A tryptophan on a helix was the landmark of the binding site on the target, a DnaA N-terminal domain-containing protein from Oceanobacillus. With a phenylalanine and a second tryptophan, it formed an aromatic patch bordered by polar residues. The binder was a 119-residue nanobody.

Target sequence: MDVEQLWSEVLERIQQRIQKASYDTWFKNTKAVEMKDNLLIIETANEFQRDWLENRYKEQVEELLYVLTGERLKASFTIGEKMMMTSSTTEAHSQTKYIDVSDLLKKIENLERRVSELEKK

Starting nanobody: QVQLVESGGGLVQAGGSLRLSCAASGSISSIPFMGWYRQAPGKQRELVAAIFSGGSTNYADSVKGRFTISRDNAKNTVYLQMNSLKPGDTAVYYCNLQGKSSSPEDEYWGQGTQVTVSS

Numbering is sequential along each chain and follows no antibody scheme. All structures and binding effects described here were computed, and experiments would be needed to confirm them.

At the start, the nanobody's P32 and F33 in CDR1 lay against target W52, with F33 also reaching target W26. Framework L47 and the CDR2 residues A50, F52 and N58 surrounded target F48. Framework Y37, R45 and W109 met the target's stretch from Q19 to T25, while CDR3 hydrogen-bonded to target S22, W52, R56 and Q60. Each mutant was made from, and compared with, the best design so far, called the baseline.

F52L/Q98F was a better predicted binder than the starting design. In CDR2, leucine kept the old phenylalanine's contacts with target F48 and W52. In CDR3, F98 gave up the glutamine's hydrogen bonds to target W52 and R56 but still lay against both, and the pose shifted. A ring plausibly suited these flat indole and guanidinium groups, although neither mutation could be credited alone. Both entered the baseline.

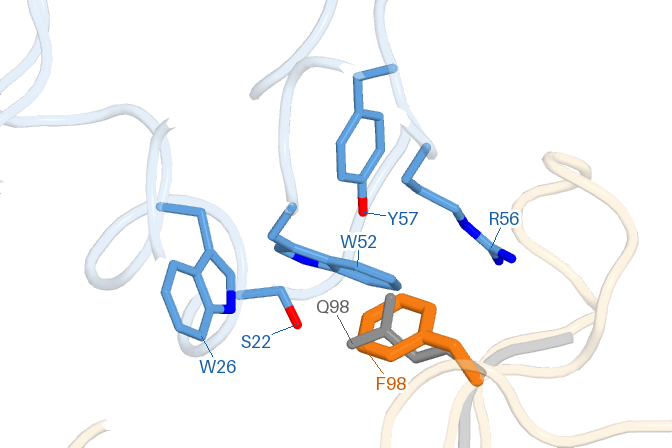
Q98F is shown with the old side chain in gray, the new one in orange, and target S22, W26, W52, R56 and Y57 in blue. Dashes in these pictures mark polar contacts in a single prediction; a bond that most other predictions lack is treated as absent in the text.

M34P/F98E underperformed badly in silico. No reliable complex emerged, so any explanation was an inference. Glutamate put a charge where F98 had met target W52. M34 in CDR1 had no steady target contact, but proline there could have distorted the strand supporting the loop.

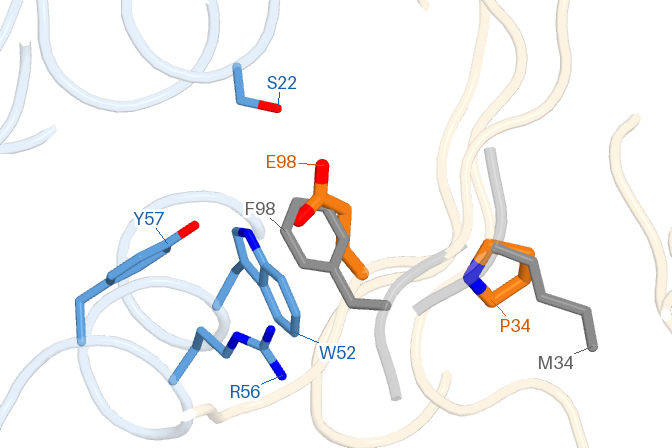
M34P/F98E is overlaid on the earlier pose, beside target S22, W52, R56 and Y57.

N58I was computed to be favorable. This CDR2 position touched target F48 both before and after the mutation. Replacing a polar amide with a branched hydrocarbon probably gave the phenyl ring a more compatible neighbor without any change of partner. I58 was carried forward.

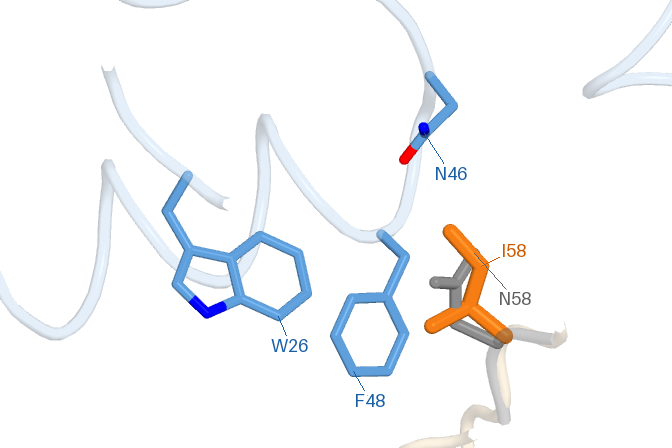
N58I is shown near target W26, N46 and F48, with the old binder laid onto the new pose.

F33M/G54W/I58N was a far poorer predicted binder. M33 kept target W26 and W52 but lost F48, while position 58 again offered that ring an amide. In CDR2, W54 reached target D51 and N55 and hydrogen-bonded to D51, whereas glycine had made no steady contact. The additions apparently failed to offset poorer nonpolar cover of target F48, though the blame could not be assigned to one mutation.

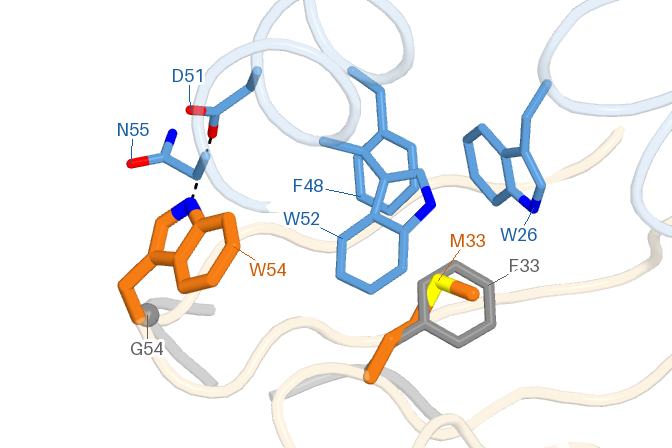
F33M and G54W appear with target W26, F48, D51, W52 and N55.

G54W alone left predicted binding about the same and was not kept. The tryptophan rested against target N55, outside the aromatic patch, and this extra contact brought no evident benefit. By itself, it therefore did not account for the preceding loss.

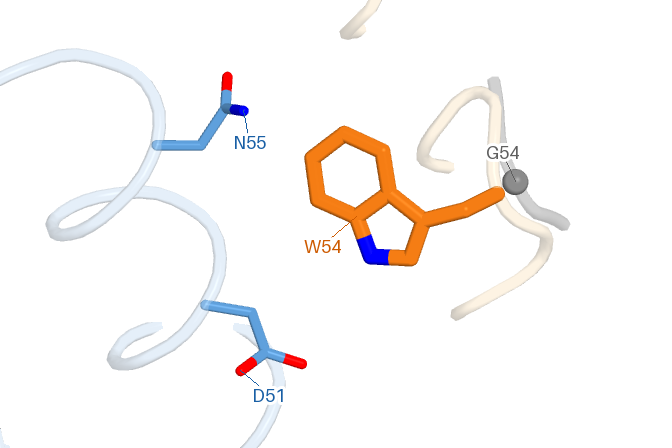
G54W is shown beside target D51 and N55.

N96T underperformed in silico. Neither side chain at this CDR3 position contacted the target steadily, so the effect was presumably indirect. Binder Y37 lost a hydrogen bond to target W26 and binder E107 lost its packing against target Q19, although other contacts formed. A β-branched residue at the base of the loop may have displaced its neighbors.

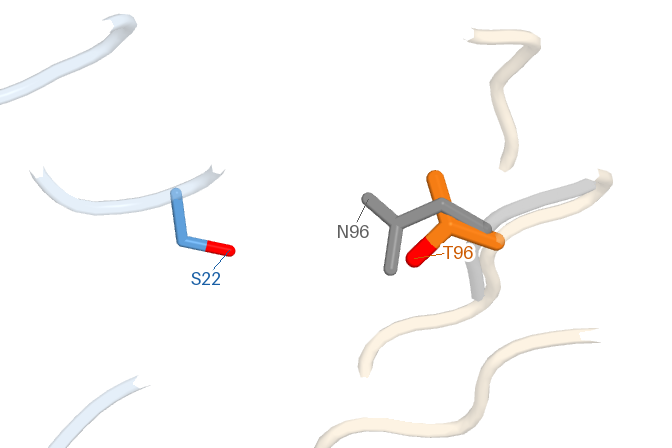
N96T is shown with target S22.

N96Y, at the same position, was computed to be strongly unfavorable. The mutant could not be placed on the target with confidence. Since asparagine had made no steady contact to lose, a reasonable guess was that the bulky ring did not fit at the base of CDR3.

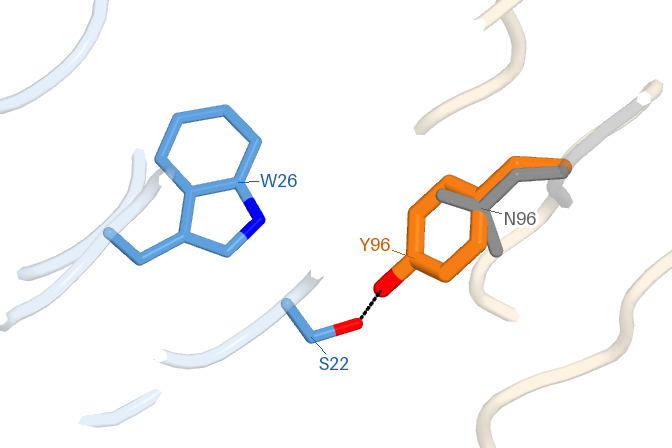
N96Y is drawn with target S22 and W26.

I51M/N96L/E107H gave a much poorer predicted binder, with no dependable model of the complex. In the baseline, I51 of CDR2 only grazed target F48, whereas E107 of CDR3 lay against target Q19 and hydrogen-bonded to target S22. Histidine may have broken that arrangement, but replacing N96 was also suspect.

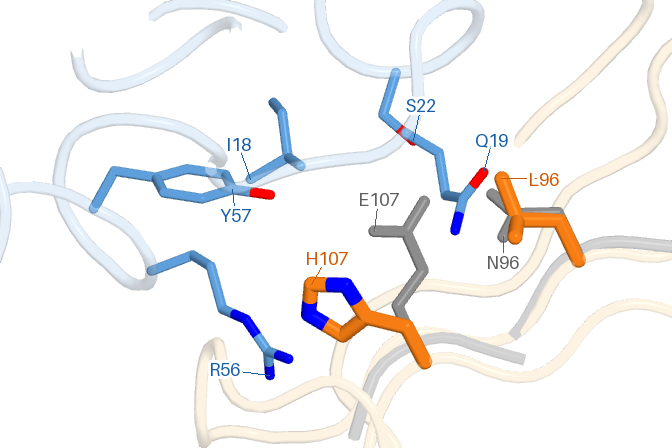
N96L and E107H are overlaid on the earlier pose, with target I18, Q19, S22, R56 and Y57.

I51L/D106R also underperformed by a wide margin in silico, and its binding mode was uncertain. D106 in CDR3 had made a backbone hydrogen bond with target R56. Reversing the charge so close to an arginine could have caused repulsion, although a contribution from I51L could not be excluded.

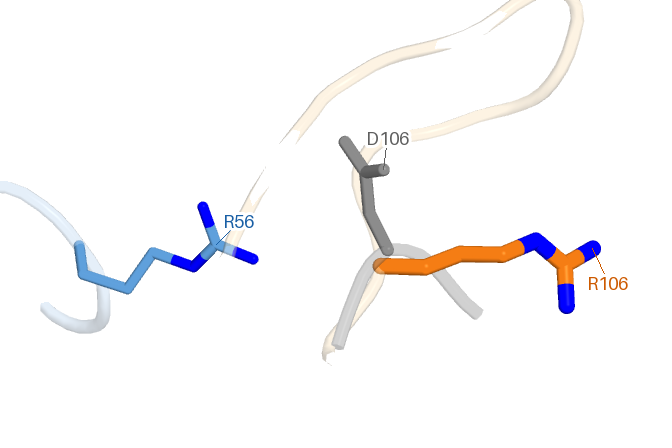
D106R is superimposed on the earlier pose, next to target R56.

L52K was computed to be highly unfavorable. Lysine still touched target F48 and formed a salt bridge with target D51, but it lost target W52. Binder F33 and L47 also came away from target W26. A salt bridge, which must compete with water, was probably poor compensation for lost hydrophobic packing.

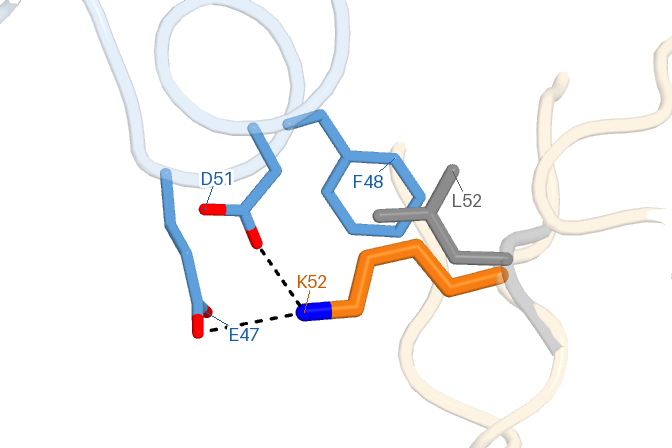
L52K appears with target E47, F48 and D51, with the old binder laid onto the new pose.

With A50S/S101G, the nanobody became a far poorer predicted binder and had no convincing placement on the target. A50 had sat against target F48, where a hydroxyl might have been costly to bury. S101 had made a backbone hydrogen bond with target R56, which glycine could also make, but at the risk of a more flexible CDR3. These possibilities were not separated.

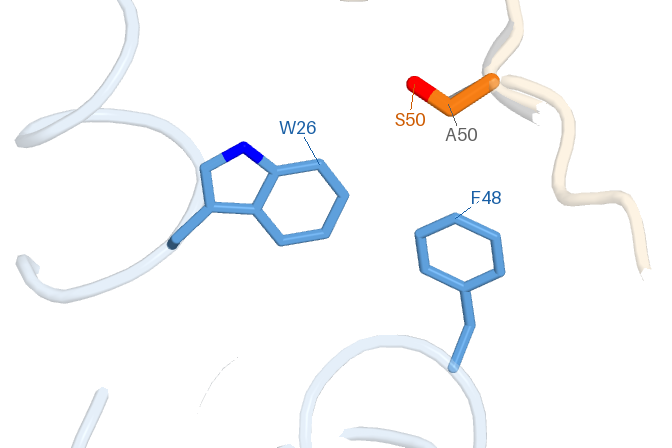
A50S is overlaid on the earlier pose, beside target W26 and F48.

S56A/F98L/S102A underperformed heavily in silico. Both serines had been marginal to the interface. Now A56 in CDR2 met target F48, and A102 in CDR3 met target R56, Y57 and Q60. L98 retained target W52 and R56. However, binder Y37 and L47 lost their interactions with target W26, and binder D106 lost its hydrogen bond to target R56. Gains at the rim seemed to have come at the expense of the center.

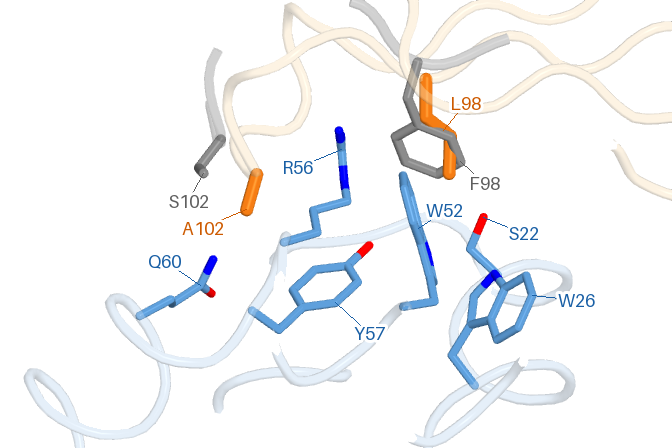
F98L and S102A are shown with target S22, W26, W52, R56, Y57 and Q60.

A50N/I58T/F98M was computed to be very unfavorable, and yielded no trustworthy complex. A50 and I58, both nonpolar neighbors of target F48, became polar, while the ring beside target W52 and R56 became a flexible chain. Any of these changes could have disrupted the fit to the aromatic patch.

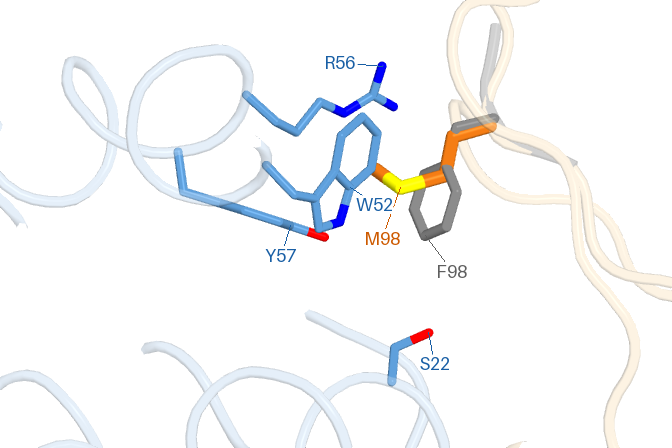
F98M is laid onto the earlier pose, among target S22, W52, R56 and Y57.

S101E performed about as well as the baseline in silico and was not adopted. The backbone hydrogen bond with target R56 persisted, and binder S103 added one. Glutamate formed no salt bridge with the arginine, consistent with position 101 acting mainly through its backbone.

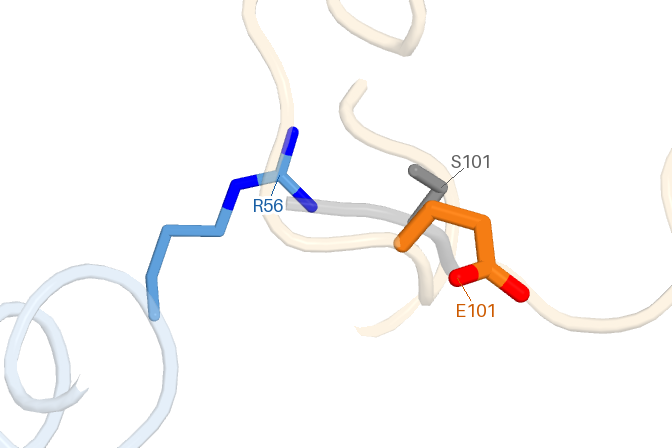
S101E is shown next to target R56.

P32T/T57L was a much poorer predicted binder. Proline had only brushed target W52 and R56, whereas threonine packed against the first and hydrogen-bonded to the second. Binder position 57 in CDR2 stayed at the fringe of target F48. Meanwhile, binder F33 lost target F48, and binder Y37 and L47 lost target W26. Weaker cover of the aromatic patch may again have outweighed a local gain.

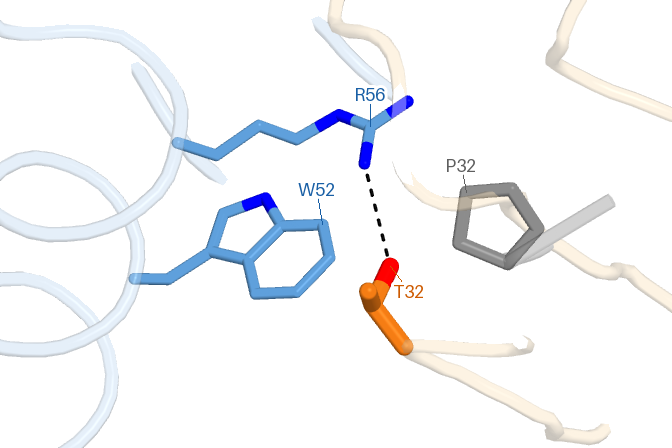
P32T is drawn with target W52 and R56.

I58V/F98Y/P104D underperformed severely in silico. The smaller V58 still met target F48, and D104 in CDR3 lost the proline's faint contact with target R17. Y98 kept its packing partners and added hydrogen bonds to target S22 and Y57, but the pose shifted, and binder G99, S101 and D106 all lost their backbone hydrogen bonds with target R56. Either accommodating the hydroxyl or removing the proline might have reshaped the loop.

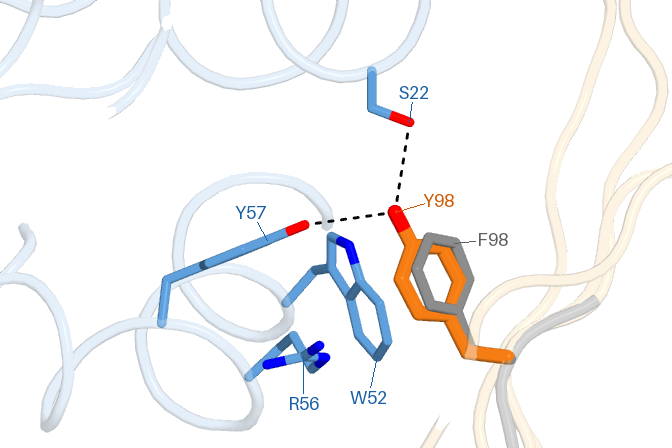
F98Y appears with target S22, W52, R56 and Y57, with the old binder laid onto the new pose.

L52N was computed to be strongly unfavorable. Asparagine kept contact with target F48 but lost target W52, as lysine had. Because asparagine is close to leucine in size, this single mutation suggested that the position needed a nonpolar surface spanning both rings.

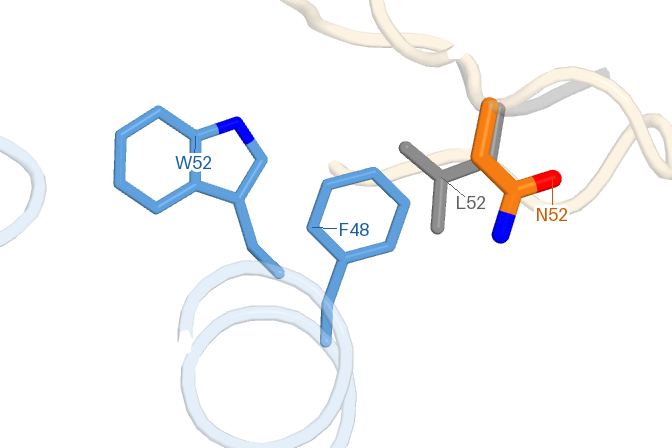
L52N is shown with target F48 and W52.

L52E/N96D produced a far poorer predicted binder, for which no reliable pose was found. Glutamate placed a charge where leucine had met the aromatic patch, and near the target's acidic D51. Aspartate added another charge at the sensitive base of CDR3. Either could have been responsible.

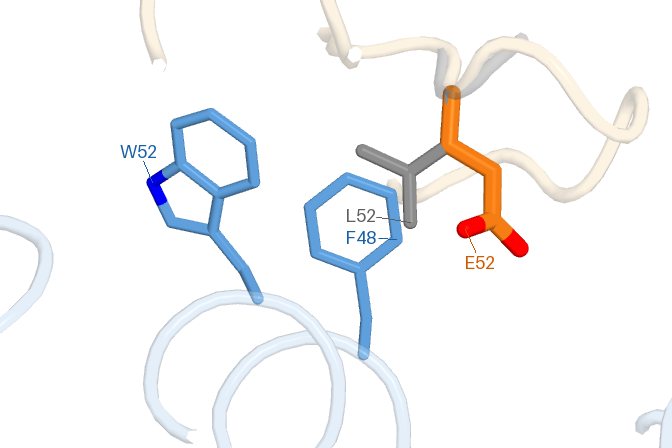
L52E is superimposed on the earlier pose, beside target F48 and W52.

P32A/F33M/D106G outperformed the baseline in silico, and all three mutations were kept. A32 settled against target W52, which proline had only skimmed, and M33 retained target W26, F48 and W52. G106 gave up the backbone hydrogen bond with target R56. Elsewhere, binder A50 gained target W26, binder E107 gained target I18, and binder F98 exchanged target R56 for S22. Smaller or more flexible residues may have let the surfaces fit more closely, but no mutation was isolated. F33M had also appeared in a much poorer predicted binder, where it missed target F48, so its context probably mattered.

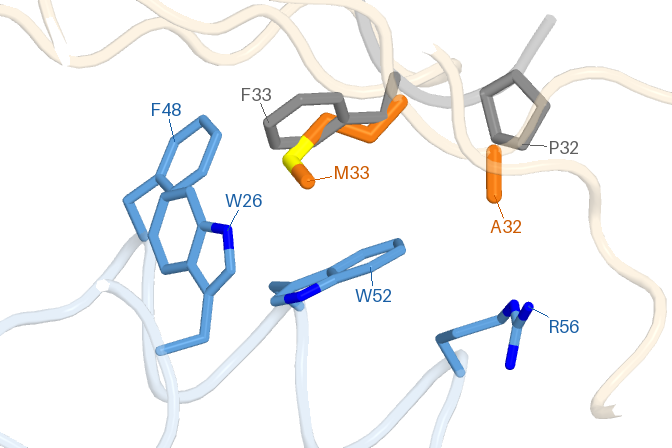
P32A and F33M are shown with target W26, F48, W52 and R56.

This mutant was the best design overall. It carried P32A/F33M/F52L/N58I/Q98F/D106G relative to the start, and was a far better predicted binder than that design, with a confidently modelled interface.

Final nanobody: QVQLVESGGGLVQAGGSLRLSCAASGSISSIAMMGWYRQAPGKQRELVAAILSGGSTIYADSVKGRFTISRDNAKNTVYLQMNSLKPGDTAVYYCNLFGKSSSPEGEYWGQGTQVTVSS

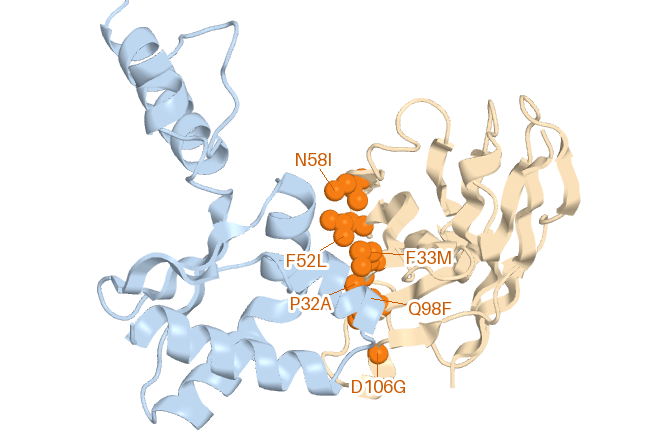
The whole final complex is shown with the target in pale blue, the binder in pale orange, and the side chains that differ from the start as orange spheres.

Taken together, the predictions favored continuous nonpolar cover over target W26, F48 and W52. The binder supplied it with small side chains at 32 and 50, methionine at 33, leucine at 52, isoleucine at 58 and phenylalanine at 98. Single mutations supported the preference for hydrophobic residues at 52 and 58, while the other choices were tested only in combination. Around this core, the favored design kept binder Y37 and L47 against target T25 and W26, binder R45 and W109 against target A21, and binder E107 hydrogen-bonded to target Q19 and S22. Binder G99 and S101 held target R56 through backbone hydrogen bonds.

The predictions disfavored polar or charged side chains facing the aromatic patch, and every tested mutant that replaced binder N96, even though that residue made no steady target contact. They also argued against adding hydrogen bonds, salt bridges or rim contacts when doing so loosened the packing on target W26 or pulled the CDR3 backbone as a whole away from target R56.